The target is an H-NS histone family protein from an unclassified Methylobacterium, and the sequence used here may represent just one of its domains. The binding site runs along a helical stretch into the loop beyond it, mixing hydrophobic and charged side chains.

Target sequence: MFEALKDMGAEELSELIRAAEAERQAKLDEARRQLKAEFEERAAKLNLTVDDVIREPERQRSGGKVAPKYRGPGGEEWSGRGKPPKWLVALEGSGHSRDDFKL

Starting sequence of the 74-residue minibinder: SAAEEVLRFAEELLDQAGDVQDRLSRHVEREARSASPAETRRITRQANELFRVFLALLRSQLEDAVRRARRASQ

Modelled complex:
Amino acid sequence: MFEALKDMGAEELSELIRAAEAERQAKLDEARRQLKAEFEERAAKLNLTVDDVIREPERQRSGGKVAPKYRGPGGEEWSGRGKPPKWLVALEGSGHSRDDFKL
Amino acid sequence: SAAEEVLRFAEELLDQAGDVQDRLSRHVEREARSASPAETRRITRQANELFRVFLALLRSQLEDAVRRARRASQ
Repeated sequence: MFEALKDMGAEELSELIRAAEAERQAKLDEARRQLKAEFEERAAKLNLTVDDVIREPERQRSGGKVAPKYRGPGGEEWSGRGKPPKWLVALEGSGHSRDDFKL
Repeated sequence: SAAEEVLRFAEELLDQAGDVQDRLSRHVEREARSASPAETRRITRQANELFRVFLALLRSQLEDAVRRARRASQ
């Protein structure tokens, strides 16, 4: 095997390397496709989608939810994301609980 | 540099892995609240297997980035 490599010219070796790299990439792409399919299958067994597990879009994480949705108590625009809005702070200061703000 | 870009990418992947691990842990806790001990063990094992596959996907992405960076430096 290695003795055959010694008999090859430089351009011939370059072509072999390119072909080997292309085949390696094809095998890696196939392995990755198989991993993605397995990931979806296992997520489904937990009643999760891929997006439920790995997707962290700023819209979903930062409260790109329905405007009236609230992080438990209910409220129009406030969902508990970051600091409370001033309108909520004022209402709590007047004796309200956050749980009082249902739509 | 290409090496610095790969390192920043690796840091992003590690942050993602932590977030995914946290999401899976919370999911297991929610499902286990009304589950038998045997079902809890099954759910936990399935989540661990899912995380292992996720890490394999992350490793594949990082290895691909390293290979690209090495070619760019040649």

All structures are modelled, and every gain, loss or tie is a computational estimate, not a measurement. The binder's first helix initially meets the target around L46, L48 and V53, while its second follows the target from L46 back toward R24. Substitutions always refer to the binder, and each design is built from and compared with the best design so far.

The first design is E31R + S60I. Binder E31 has no stable target contact, and S60 hydrogen-bonds to target R32. Predicted binding is essentially unchanged, and neither substitution is kept. The new arginine hydrogen-bonds to the backbone of target L46, while the isoleucine rests against target R32, so the new contacts may simply offset the lost ones.

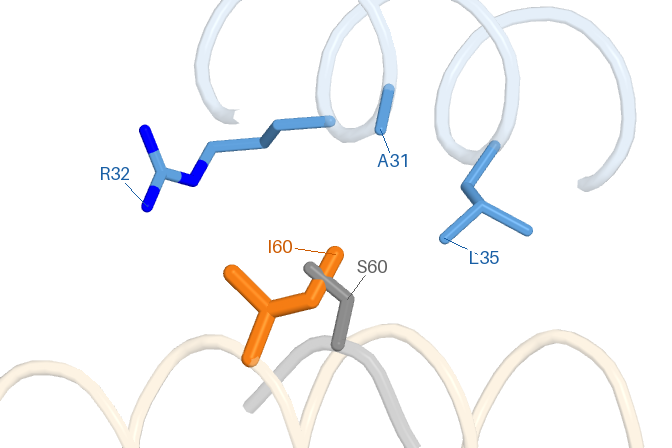
S60I is shown near target A31, R32 and L35, with the old side chain in gray, the new one in orange and target residues in blue. Only one of the repeated predictions is pictured each time, with dashes for its possible hydrogen bonds; some don't hold up in repeat predictions, and the text doesn't count them.

V20L + E49I changes a valine lying against target V53 and I54 and a glutamate lying against target R42. The design comes out far behind in the prediction and is discarded. No reliable complex emerges, but a longer side chain could crowd the valine's site, and isoleucine gives up a charge complementary to the arginine.

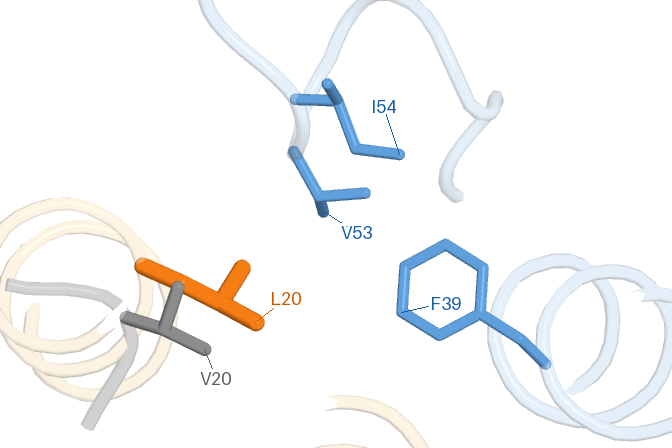
V20L is shown with target F39, V53 and I54.

In D19L + V20T + V53A + R67P, the two valines contact the target, V20 at V53 and I54, and V53 at E38 and F39. Binder D19 has no consistent partner, and R67 sits near target R24 and R32. This variant is predicted to bind much more weakly and is dropped. Its placement is uncertain; reduced hydrophobic contact and a helix-disrupting proline are both plausible causes.

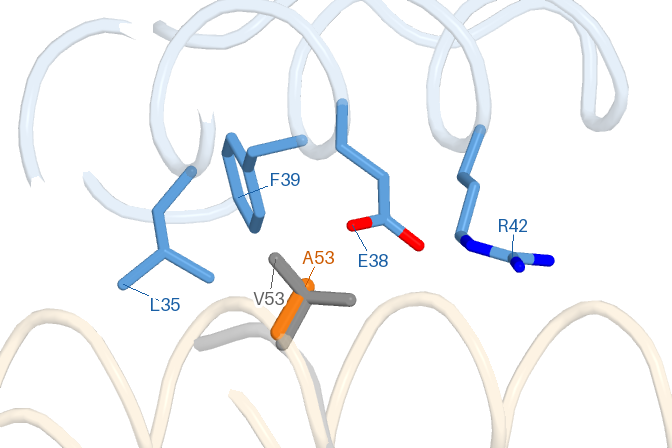
V53A is overlaid on the earlier pose beside target L35, E38, F39 and R42.

R23F + Q61D replaces a glutamine without a steady contact and an arginine that touches target V53, hydrogen-bonds to the target's R55 backbone and pairs with its E56. The prediction is about level, so the starting design stays. The phenylalanine lies across target L48, D52, V53 and P57, and the aspartate grazes target R32. Binder D19 gains a salt bridge to target R61, while binder L24 loses its contact, suggesting an even exchange overall.

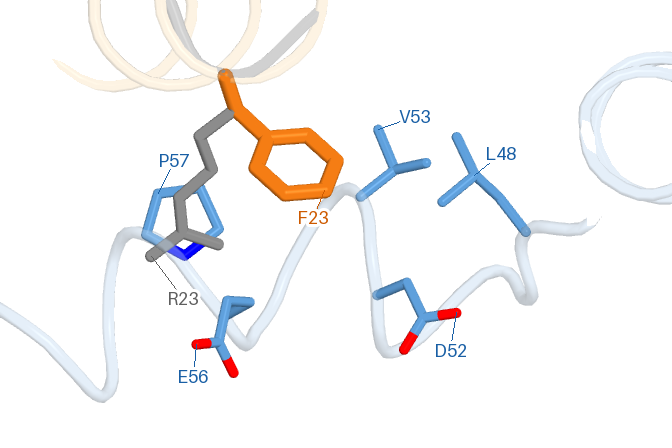
R23F is shown in the new pose with target L48, D52, V53, E56 and P57.

I43T + L50F + S60T + R67S alters a leucine nestled among target F39, R42, A43 and L46. Binder I43 only brushes target L46, S60 bonds to target R32, and R67 lies near the target's arginines. Predicted binding falls sharply, and the set is rejected. The model offers no dependable pose; phenylalanine may be too bulky for the leucine's site, although no substitution can be singled out.

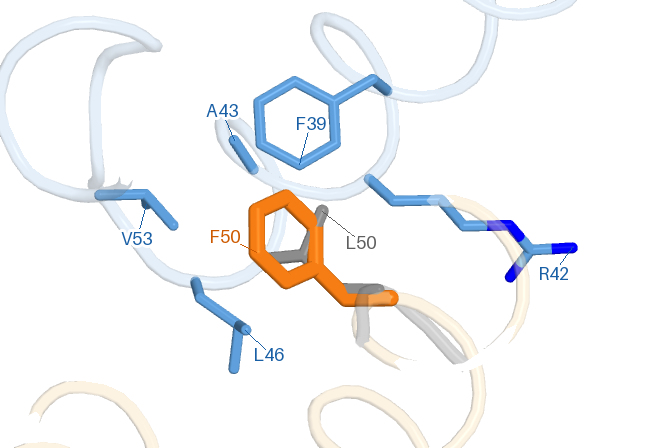
L50F is overlaid on the earlier pose among target F39, R42, A43, L46 and V53.

The next design is D19E + L24Y + V53Q + D64V. Binder L24 rests on target V53, and binder V53 on target E38 and F39; D64 skims target Q25 and R32, and D19 has no regular partner. It comes out far behind in the prediction and is not retained. The binding arrangement is unresolved, but larger, more polar side chains may suit the two hydrophobic contacts poorly.

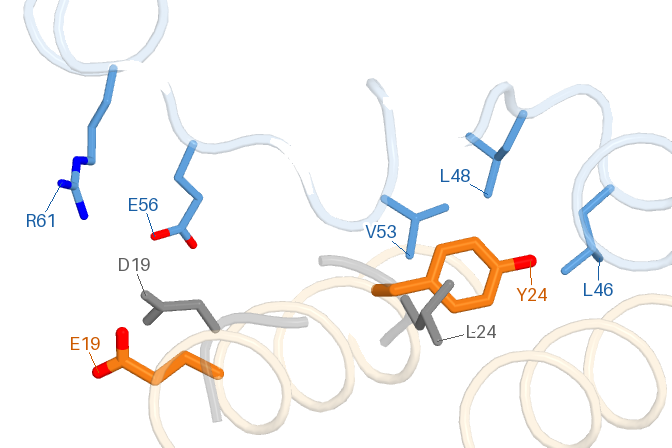
L24Y and D19E are overlaid on the earlier pose with target L46, L48, V53, E56 and R61.

D19Q + A56V changes that same aspartate and an alanine touching target L35. Binding is predicted to be weaker, so both are set aside. The glutamine finds no lasting partner and the valine still touches target L35, leaving the loss unexplained by the contacts. Valine's lower helix propensity is one possibility.

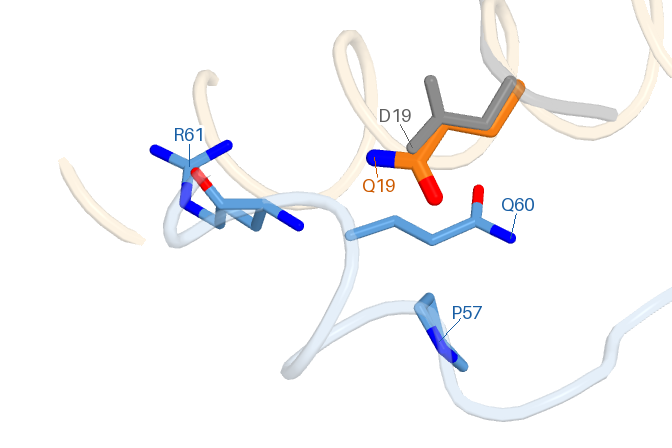
D19Q is shown in the new pose near target P57, Q60 and R61.

S60I + R67N replaces the serine bonded to target R32 and the arginine close to the like charges of target R24 and R32. It comes out ahead in the prediction and becomes the best design so far. The pose shifts: the isoleucine now lies against target L28, A31 and R32, the asparagine hydrogen-bonds to target R24, and binder E63 meets target L28. Added hydrophobic contact and reduced repulsion probably contribute. Since S60I brought no net gain alongside E31R, it cannot be credited alone.

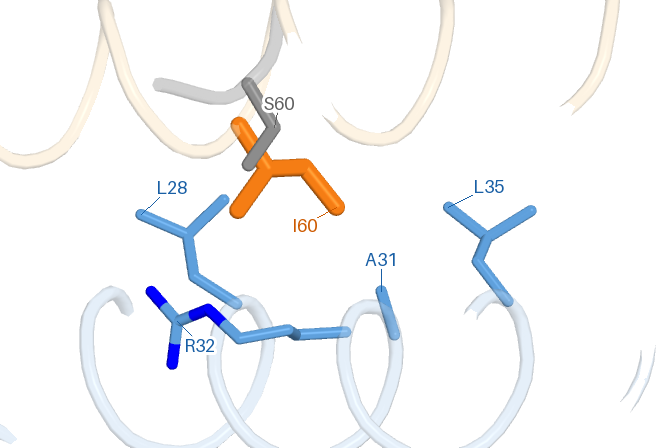
S60I is shown against target L28, A31, R32 and L35.

On this background, R23F + A47S changes an arginine touching target V53 and the like-charged R55, and an alanine at the edge of target L46. Predicted binding holds steady, and the pair is not adopted. The serine remains peripheral. The phenylalanine reaches target L48, D52 and V53, but binder L24 loses target V53, perhaps cancelling any benefit.

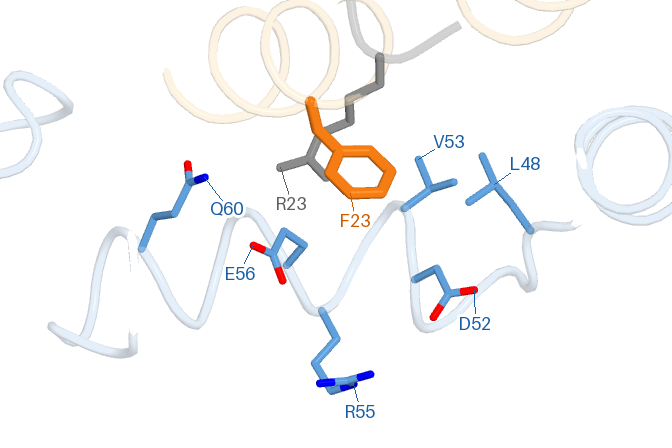
R23F is shown with target L48, D52, V53, R55, E56 and Q60.

V20L + Q74N lengthens a valine contacting target V53 and shortens the terminal glutamine, which grazes target E21. The variant comes out behind in the prediction and is discarded. The leucine keeps the contact with target V53, but binder L24 loses it, and the asparagine has no stable partner. Both designs containing V20L thus fare worse, which suggests, without proving, that space here is limited.

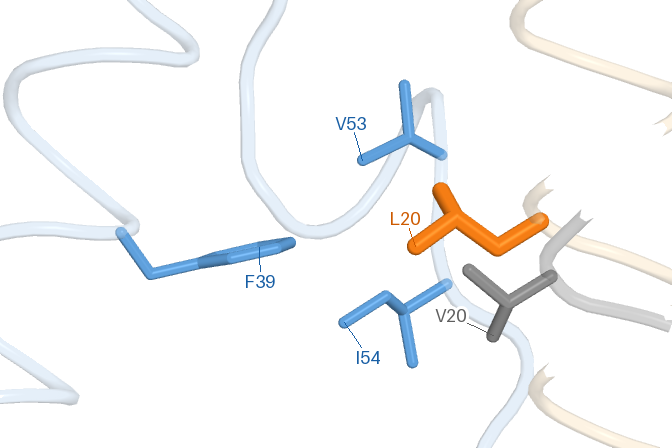
V20L is shown beside target F39, V53 and I54.

E31R + L57I + Q61D + D64T follows. Binder E31 and Q61 lack steady contacts, L57 touches target R32, L35, K36 and F39, and D64 now hydrogen-bonds to target Q25 and forms a salt bridge with target R32. The design is predicted to bind more tightly, and all four substitutions are carried forward. Binder D61 takes over the salt bridge, T64 both bonds to and rests against target Q25, and R31 bonds to the target's L46 backbone. Binder I57 retains only target R32 and L35, and binder L50 loses target L46. The reorganized polar contacts may outweigh these losses, but the gain belongs to the group, as E31R and Q61D each appeared earlier in neutral designs.

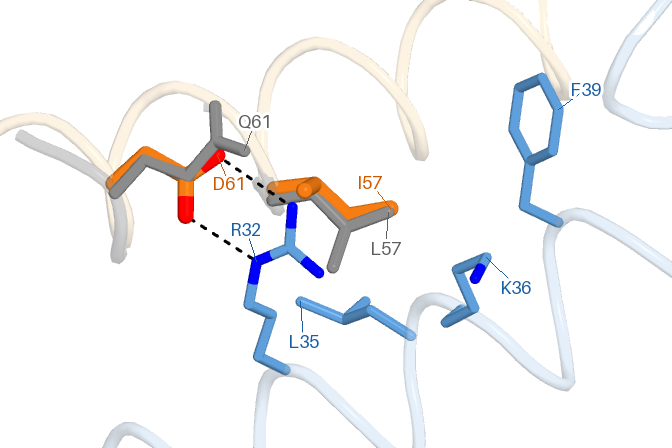
L57I and Q61D are shown with target R32, L35, K36 and F39.

R23F + F54L changes the arginine beside target V53 and R55 and a phenylalanine touching target F39 and I54. The prediction scarcely moves, and neither is kept. Binder F23 spreads over target L48, D52, V53, E56 and P57, and new salt bridges reach target R61 and R81. However, L54 retains only target F39, and binder V20 and L24 lose contacts, so the changes appear to balance.

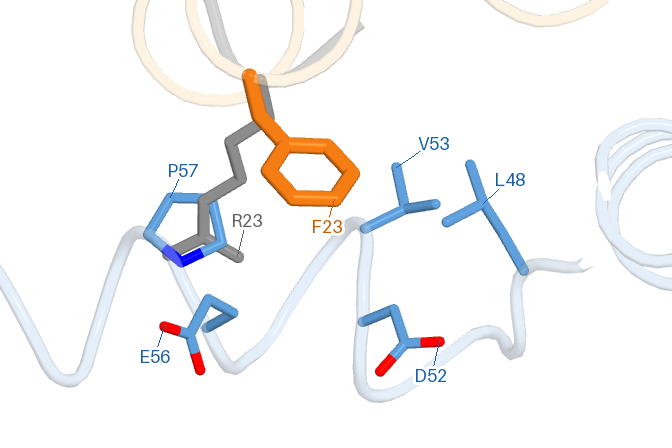
R23F is shown in the new pose against target L48, D52, V53, E56 and P57.

In E12D + L24H + A56D + I60L, binder E12 has no steady partner, L24 touches target V53, A56 touches target L35, and I60 touches target L28, A31 and R32. Much weaker binding is predicted, and the design is dropped. No trustworthy pose is available, but placing histidine and a charged aspartate against hydrophobic residues is likely to be costly.

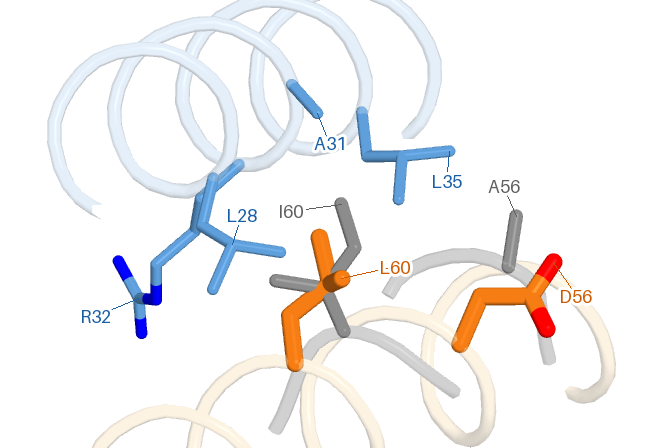
I60L and A56D are shown near target L28, A31, R32 and L35.

D15R + R52S alters two residues without consistent target contacts. It ties in the prediction with the best design so far, which stands. Neither replacement engages the target, probably explaining the tolerance. Elsewhere, binder R23 gains a hydrogen bond to the target's V53 backbone, and binder E49 leaves target R42.

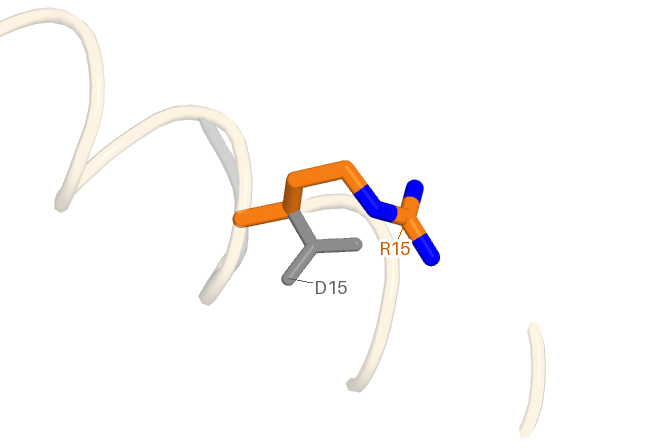
D15R is shown in the new pose, with no target residue near enough to draw.

Q21R + R23F changes a glutamine with no regular partner and the arginine next to target V53 and R55. Predicted binding is comparable, and the pair is left out. Binder R21 stays unengaged, while F23 covers target L48, D52 and V53. Binder L50 regains target L46 as V20 loses target I54, apparently another even trade.

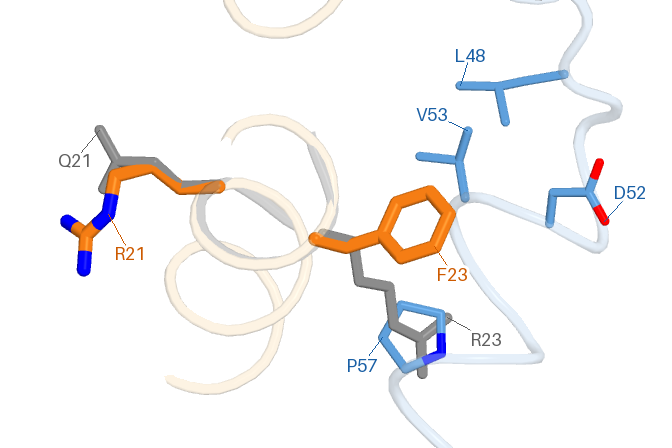
R23F and Q21R are shown in the new pose with target L48, D52, V53 and P57.

R23F + A32S replaces the same arginine and an alanine without a stable contact. The prediction shows no appreciable difference, and neither is adopted. The serine finds no partner, and the phenylalanine meets target L48, D52 and V53 while binder V20 loses target I54. Every design with R23F loses a neighbouring contact, which may be why the ring yields no net gain.

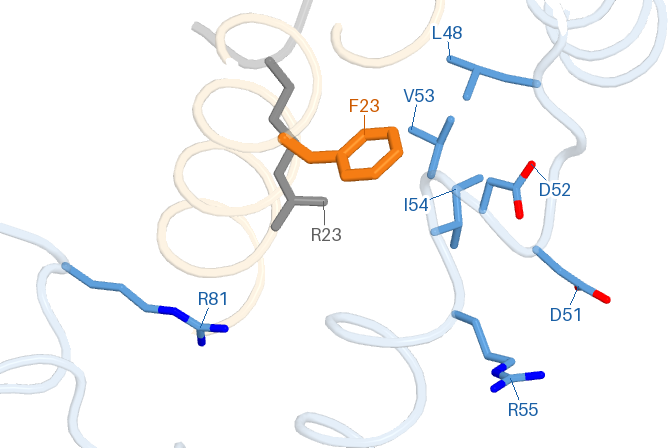
R23F is shown with target L48, D51, D52, V53, I54, R55 and R81.

The best design overall carries E31R + L57I + S60I + Q61D + D64T + R67N. It has a confidently modelled interface and is predicted to bind far more tightly than the starting design.

Final sequence: SAAEEVLRFAEELLDQAGDVQDRLSRHVERRARSASPAETRRITRQANELFRVFLAILRIDLETAVNRARRASQ

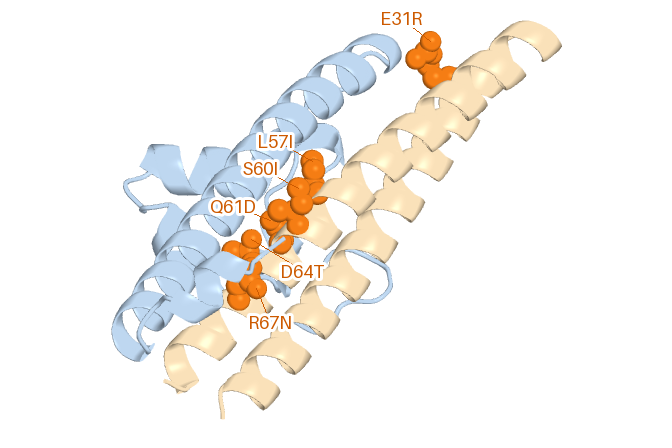
The final complex is shown with the target in pale blue, the binder in pale orange and the substituted side chains as orange spheres.

For this target, the predictions favor a hydrophobic core with polar partners at its ends. Binder V20 and L24 cover target V53, binder L50, V53 and F54 surround target F39, and A56 and I57 meet target L35. Toward target R24 and R32, the favored combination is isoleucine at binder position 60, an acid at 61, and neutral hydrogen-bonding residues at 64 and 67. At the other end, binder H27 and R31 bond to the target's L46 backbone, and position 23 accepts arginine or phenylalanine. Although these inferences rest on combined substitutions, the predictions argue against extra bulk at binder positions 20 and 50, polar replacements at 24, 53 and 56, proline within the helix, and arginine at 67 facing the target's own arginines.